# Binder Residue Swaps Against a DUF3253 Domain-Containing Protein

Target, DUF3253 domain-containing protein from Alphaproteobacteria: MGLSDIARRLFLGSLQPSTETFQRQILNYLHGNGETDAAMLYARIGIDPDEKGQRYAIDQAAQILVNRGEITARRDGRRVDPINAEGRYRLKLRTE

Starting nanobody, the first baseline, numbered sequentially along the chain shown: EVQLVESGGGLVQAGGSLRLSCVASGISLEGGFLAWYRQPPGNERDWVATINGDKLYYADSVKGRFTVSRDNAKNTLYLQMNSLEPEDTATYYCWDESERIWGQGTLVTVSS

Every structure and outcome below is computed by a structure prediction model; none has been tested in the laboratory.

## Tyr57Ser

When Tyr57Ser is introduced in CDR2, the complex with the target is predicted to be far weaker. In the baseline, Tyr57 packs against the target's Tyr42, Ala43, Gly46, Ile47 and Pro49, and its side chain hydrogen-bonds to the backbone of Ile47. With Ser57, the model finds no dependable placement for the binder. Serine is probably too small to replace the aromatic ring. The baseline stays as it is.

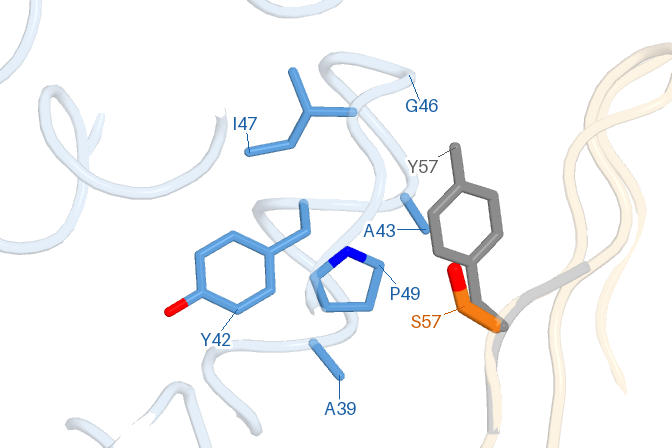
Tyr57Ser laid onto the earlier design's pose, with the old side chain in gray, the new one in orange, and the target's Ala39, Tyr42, Ala43, Gly46, Ile47 and Pro49 in blue. Dashes in these pictures mark polar contacts in a single prediction; the description keeps to bonds found in a majority of the models.

## Phe33Leu

Introduce Phe33Leu in CDR1 and what you get is no real shift in predicted binding. Phe33 packs against the target's Met40, Ala43 and Arg44; Leu33 keeps Ala43 and Arg44 but loses Met40. Elsewhere, the binder's Glu97 now packs against the target's Arg44, and its Arg100 side chain hydrogen-bonds to the backbone of Gly32. These gains may offset the lost contact. The swap is not carried forward.

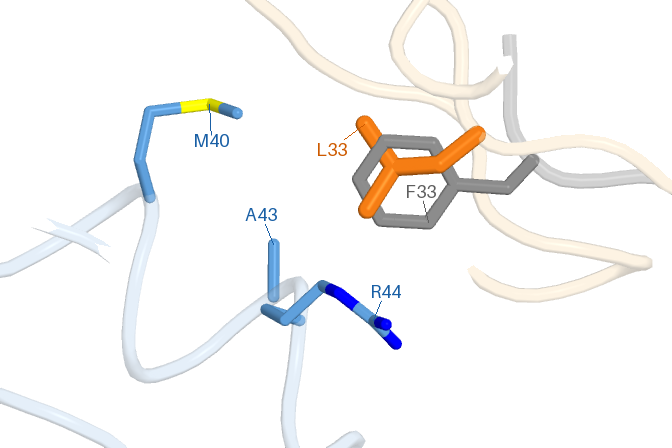
Phe33Leu, shown with the target's Met40, Ala43 and Arg44.

## Phe33Gln

The predicted grip of the Phe33Gln variant on the target loosens greatly. The baseline's Phe33 sits over the target's Met40, Ala43 and Arg44, whereas the model cannot place the Gln33 binder with any confidence. The likely problem is polarity: glutamine puts an amide where the baseline has a nonpolar ring. Phe33 remains.

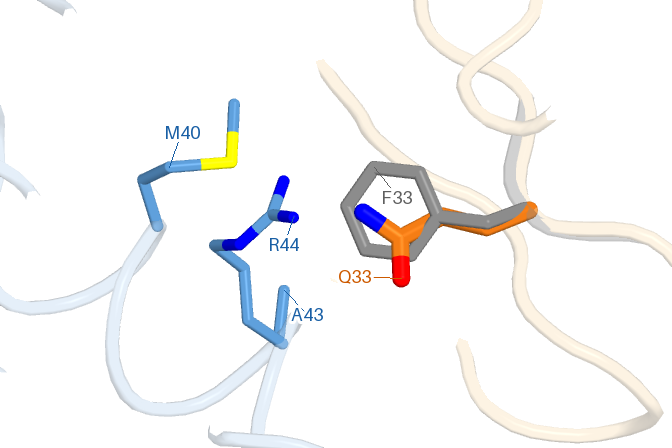
Phe33Gln laid onto the earlier design's pose, with the target's Met40, Ala43 and Arg44.

## Glu97Arg

Computed Glu97Arg, in CDR3, against the baseline: strongly negative for predicted binding. Glu97 forms a salt bridge with the target's Arg44. The swap reverses the charge, and no reliable complex emerges. Arginine facing arginine would be expected to repel, which fits the result. Glu97 is kept.

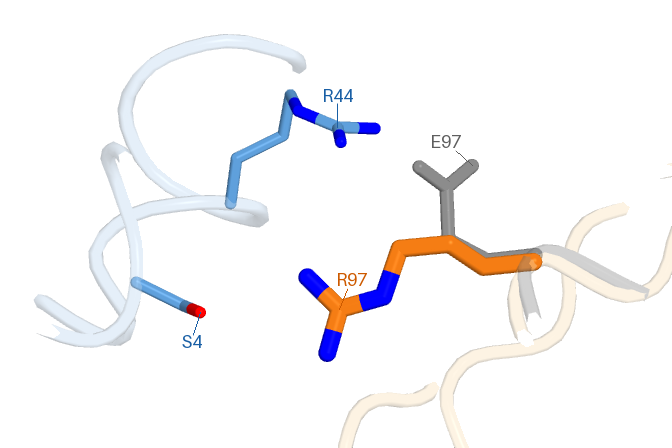
Glu97Arg laid onto the earlier design's pose, with the target's Ser4 and Arg44.

## Phe33Met

When Phe33Met is introduced, the complex with the target is predicted to be tighter, by a plain margin. Met33 packs against the same three target residues as Phe33: Met40, Ala43 and Arg44. Around it, the binder's Thr50 gains packing on the target's Met40, and Glu97 gains a hydrogen bond to Tyr29.

There are costs. The binder's Lys55 and Tyr57 lose their hydrogen bonds to the backbones of Gly46 and Ile47, and its Asp60 comes close to the like-charged Asp50 of the target. Methionine's flexible, nonpolar chain may let the neighboring residues settle better. Met33 joins the baseline.

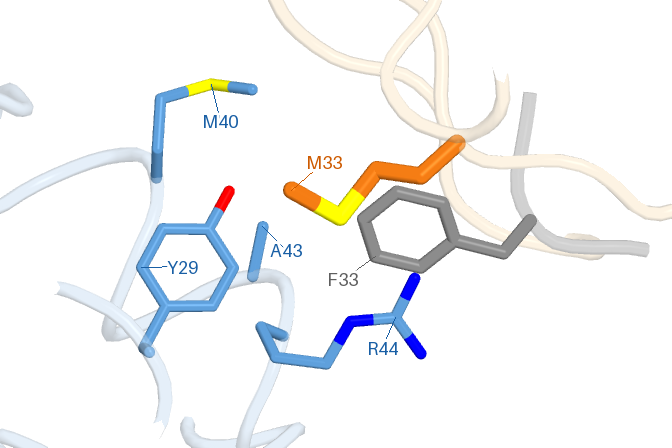
Phe33Met, shown with the target's Tyr29, Met40, Ala43 and Arg44.

## Tyr57His

Introduce Tyr57His and what you get is a large decline in predicted binding. In the current baseline, Tyr57 packs against the target's Ala43 and Pro49. With His57, the predicted pose is no longer trustworthy. Histidine is also aromatic, but its ring is smaller and more polar, which may suit this nonpolar contact less well. Tyr57 stays.

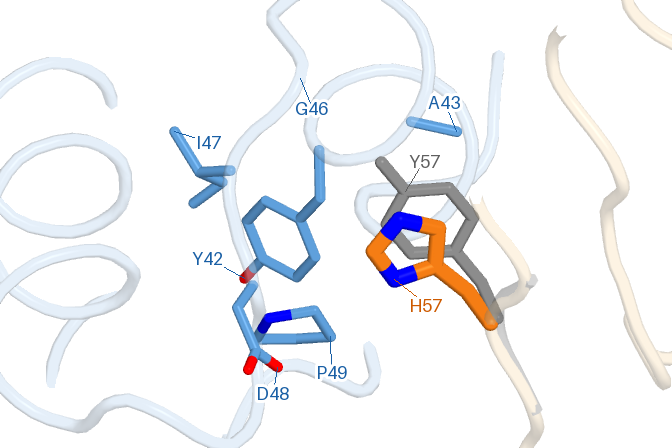
Tyr57His laid onto the earlier design's pose, with the target's Tyr42, Ala43, Gly46, Ile47, Asp48 and Pro49.

## Arg100Lys

The predicted grip of the Arg100Lys variant on the target tightens plainly. In CDR3, Arg100 packs against the target's Asn33 and hydrogen-bonds to the backbone of Gly32. Lys100 keeps the packing but directs its hydrogen bond to Asn33 instead. The positive charge is retained, so the gain probably comes from a better fit beside Asn33. Lys100 joins Met33 in the baseline.

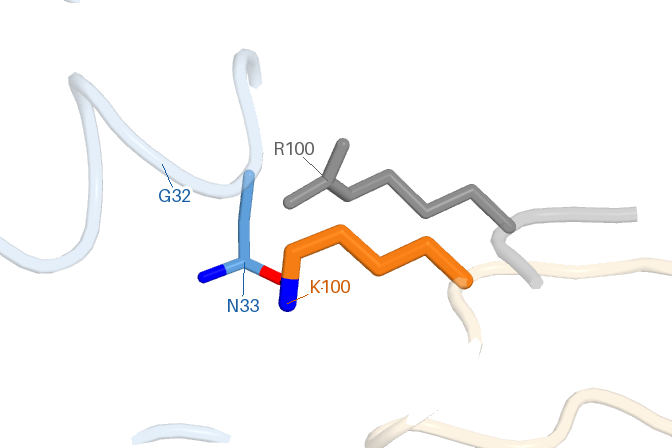
Arg100Lys, shown with the target's Gly32 and Asn33.

## Thr50Gln

Computed Thr50Gln, in CDR2, against the baseline: strongly negative for predicted binding. Thr50 packs against the target's Met40 and Ala43, and the model offers no credible pose once Gln50 replaces it. Glutamine is longer and bulkier, so crowding against the target's helix is a plausible cause. Thr50 remains.

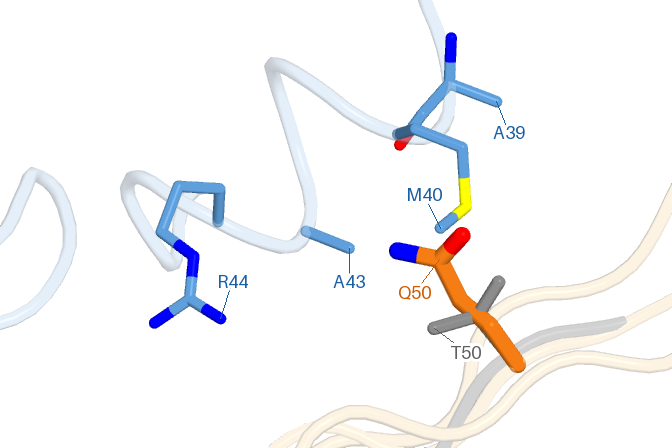
Thr50Gln laid onto the earlier design's pose, with the target's Ala39, Met40, Ala43 and Arg44.

## Lys55Leu

When Lys55Leu is introduced in CDR2, the complex with the target is predicted to be far weaker. Locally, this looks odd: Lys55 makes only slight contact with the target's Gly46, while Leu55 packs against it. The losses lie elsewhere. The binder's framework Glu44 gives up salt bridges with the target's Arg74 and Arg90, and the backbone of Arg45 gives up a hydrogen bond to Arg90. Those losses may outweigh the local gain, though the contacts don't show how position 55 causes them. Lys55 is retained.

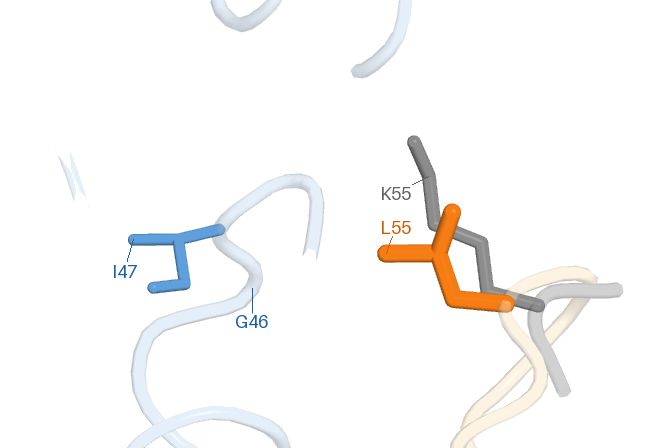
Lys55Leu, shown with the target's Gly46 and Ile47.

## Lys100Asp

Introduce Lys100Asp and what you get is a large decline in predicted binding. Lys100 packs against the target's Asn33 and hydrogen-bonds to it, but the Asp100 binder has no well-defined position on the target. Aspartate is shorter and carries the opposite charge, so it probably cannot replace lysine's contacts. Lys100 stays in the baseline.

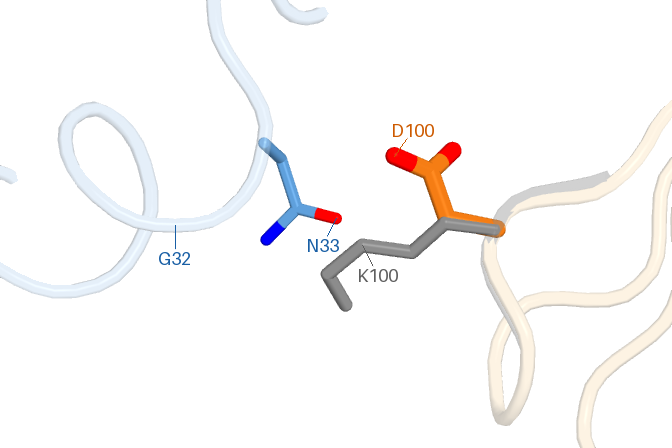
Lys100Asp laid onto the earlier design's pose, with the target's Gly32 and Asn33.

## Met33Val

The predicted grip of the Met33Val variant on the target loosens greatly. Met33 packs against the target's Met40, Ala43 and Arg44; with Val33, the model cannot settle on a complex. Valine is nonpolar too, so polarity is not the issue. Its shorter side chain probably fills the site less well. Met33 is kept.

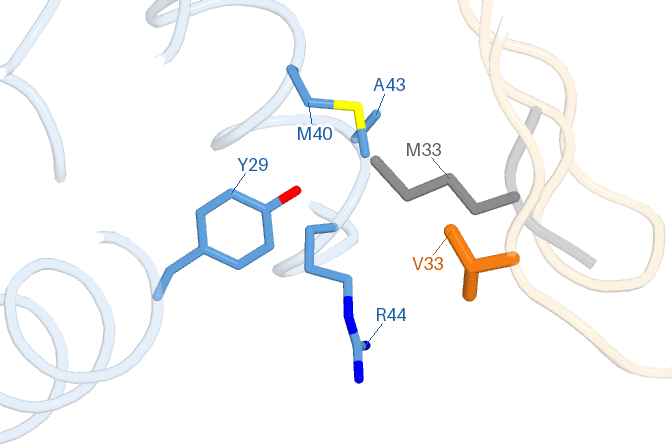
Met33Val, shown with the target's Tyr29, Met40, Ala43 and Arg44.

## Met33Gln with Ala35Val

Computed Met33Gln and Ala35Val together against the baseline: strongly negative for predicted binding. Both positions lie in CDR1. Met33 covers the target's Met40, Ala43 and Arg44, and Ala35 also packs against Met40. The double variant yields no dependable pose. Polar Gln33 is a likely contributor, since glutamine also fails in place of Phe33, but the effect of Val35 cannot be separated. Neither swap is carried forward.

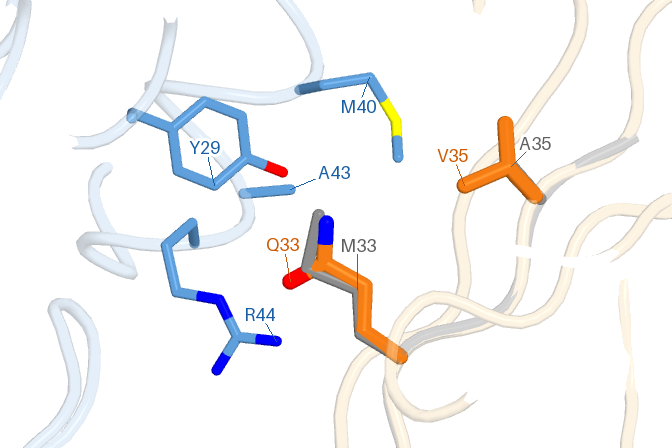
Met33Gln and Ala35Val laid onto the earlier design's pose, with the target's Tyr29, Met40, Ala43 and Arg44.

## Lys55Phe

When Lys55Phe is introduced, the complex with the target is predicted to be far weaker. Lys55's light contact with the target's Gly46 disappears, and Phe55 only grazes Ser4 and Asp5. The binder's Glu44 again loses its salt bridges with the target's Arg74 and Arg90, as does the Arg45 backbone its hydrogen bond to Arg90. A bulky aromatic side chain appears to find no good packing surface here. The baseline keeps Lys55.

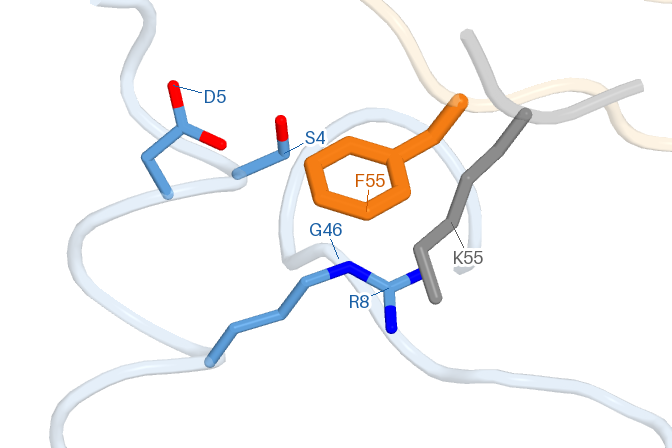
Lys55Phe, shown with the target's Ser4, Asp5, Arg8 and Gly46.

## Met33Asp

Introduce Met33Asp and what you get is a large decline in predicted binding. The baseline's Met33 packs against the target's Met40, Ala43 and Arg44. Asp33 leaves the binder without a confident placement, even though Arg44 could in principle attract its negative charge. A short, charged side chain is probably a poor substitute for nonpolar packing on Met40 and Ala43. Met33 stays.

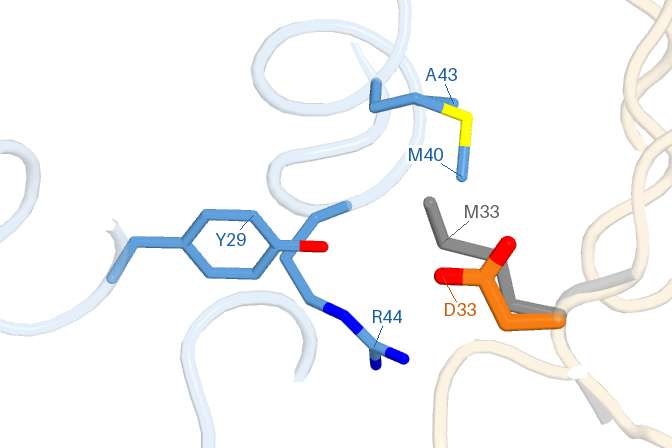
Met33Asp laid onto the earlier design's pose, with the target's Tyr29, Met40, Ala43 and Arg44.

## Glu97Val

The predicted grip of the Glu97Val variant on the target loosens greatly. Glu97 now does three things: it packs against the target's Tyr29, hydrogen-bonds to it, and forms a salt bridge with Arg44. With Val97, the predicted complex falls apart. Valine can offer neither the charge nor the hydrogen bond, which likely accounts for the loss. Glu97 remains.

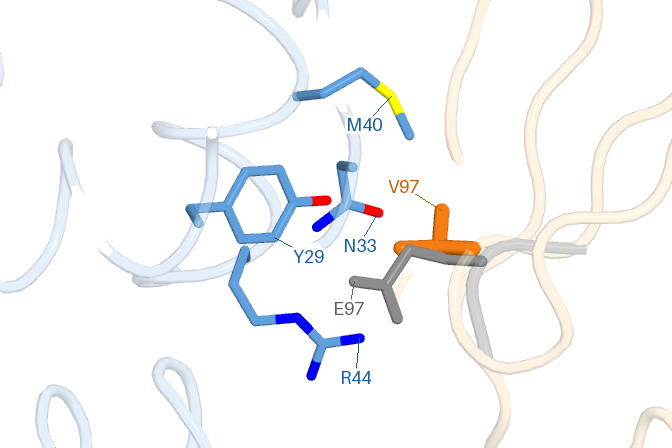
Glu97Val laid onto the earlier design's pose, with the target's Tyr29, Asn33, Met40 and Arg44.

## Asn52Gln with Lys100Val

Computed Asn52Gln and Lys100Val together against the baseline: strongly negative for predicted binding. In CDR2, the Asn52 side chain hydrogen-bonds to the backbone of the target's Ala43; in CDR3, Lys100 packs against Asn33 and hydrogen-bonds to it. No reliable pose remains to show what replaces these contacts. Valine cannot make lysine's side-chain hydrogen bond, but the share owed to each swap is unknown. Both are dropped.

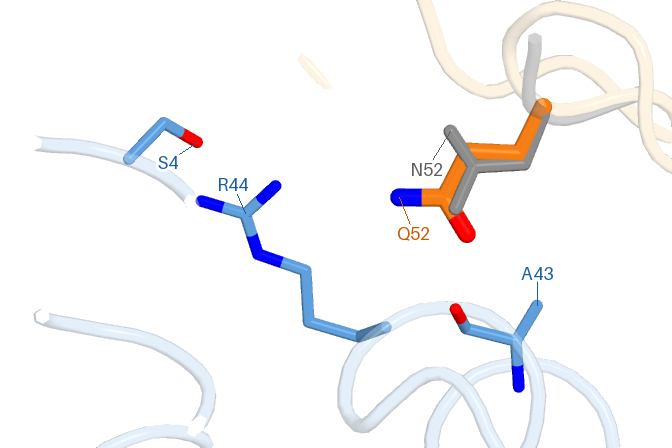
Asn52Gln, shown with the target's Ser4, Ala43 and Arg44.

## Met33Ile with Lys100Tyr

When Met33Ile and Lys100Tyr are introduced together, the complex with the target is predicted to be far weaker. The baseline's Met33 packs against the target's Met40, Ala43 and Arg44, while Lys100 engages Asn33. The model cannot position the double variant with confidence. Isoleucine's stiffer, branched shape and tyrosine's lack of positive charge are both possible causes, and nothing here separates them. Met33 and Lys100 stay.

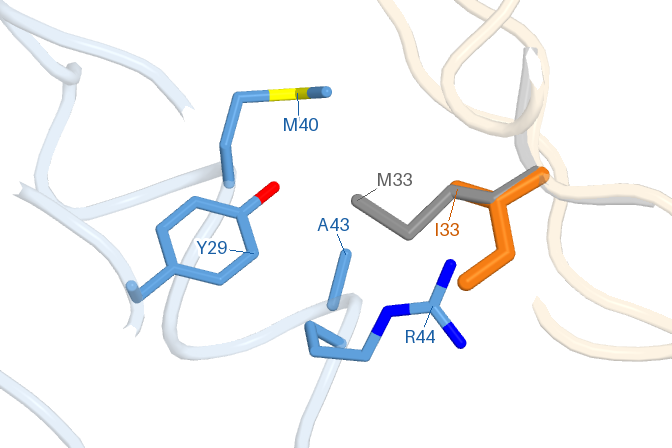
Met33Ile laid onto the earlier design's pose, with the target's Tyr29, Met40, Ala43 and Arg44.

## Lys55Arg with Glu97Asp

Introduce Lys55Arg and Glu97Asp together and what you get is a plain improvement in predicted binding. Where Lys55 only brushes the target's Gly46, Arg55 packs against it and hydrogen-bonds to its backbone. Asp97 keeps all of Glu97's contacts: packing and a hydrogen bond with Tyr29, and the salt bridge with Arg44.

The binder's Tyr57 also regains its hydrogen bond to the backbone of the target's Ile47, and the like-charge approach of Asp60 to Asp50 disappears, though Glu44 loses its salt bridge with Arg74. Both swaps preserve charge, which may be why the site accepts them; their separate effects are unresolved. Both enter the baseline.

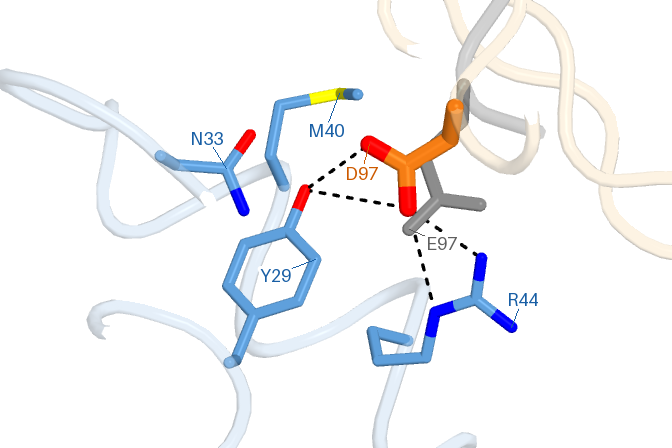
Glu97Asp, shown with the target's Tyr29, Asn33, Met40 and Arg44.

## Tyr57Phe

The predicted grip of the Tyr57Phe variant on the target loosens, plainly but not drastically. Phe57 still packs against the target's Ala43 and Pro49, as Tyr57 does, but the hydrogen bond to the backbone of Ile47 is gone. Phenylalanine is tyrosine without the hydroxyl, so that lost bond is the likely reason. Tyr57 stays.

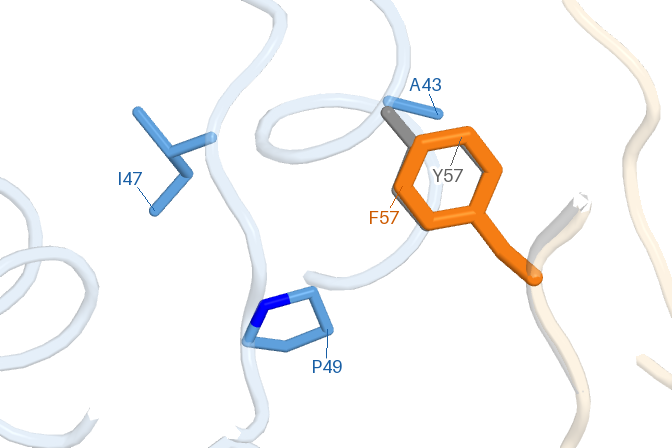
Tyr57Phe, with the old binder laid onto the new pose and the target's Ala43, Ile47 and Pro49.

## The Final Design

The overall best is the baseline carrying Phe33Met, Lys55Arg, Glu97Asp and Arg100Lys. It is predicted to bind far better than the starting nanobody.

Final nanobody: EVQLVESGGGLVQAGGSLRLSCVASGISLEGGMLAWYRQPPGNERDWVATINGDRLYYADSVKGRFTVSRDNAKNTLYLQMNSLEPEDTATYYCWDDSEKIWGQGTLVTVSS

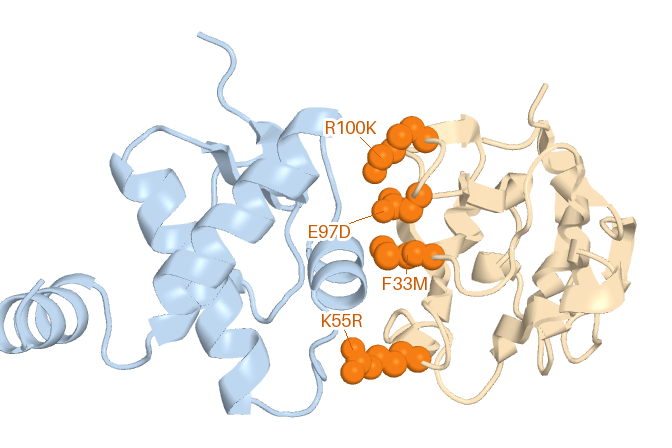
The whole final complex, with the target in pale blue, the binder in pale orange, and the side chains that differ from the start as orange spheres.

## What This Target Wants From a Binder

The predictions favor a nonpolar, flexible side chain at binder position 33, over the target's Met40, Ala43 and Arg44. Methionine does best, and leucine roughly matches phenylalanine. Valine, glutamine and aspartate are best avoided; isoleucine is doubtful, having been tried only alongside another swap.

Position 57 calls for tyrosine, which combines an aromatic ring over Ala43 and Pro49 with a hydrogen bond to the backbone of Ile47. Phenylalanine keeps only the packing, while serine and histidine fare much worse.

Position 97 needs a negative charge facing the target's Arg44 and Tyr29. Glutamate and aspartate both serve, while arginine and valine do not. At position 100, beside Asn33, lysine is favored over arginine, and aspartate is to be avoided. Valine and tyrosine there remain uncertain because each came with a second swap.

At position 55, near Gly46, the predictions favor a positively charged side chain over leucine or phenylalanine. Arginine looks promising, but its benefit is not isolated from that of Asp97. Position 50 favors compact threonine over longer glutamine against Met40 and Ala43. Asn52 and Ala35 also touch the target and are sensibly kept, though neither has been tested alone.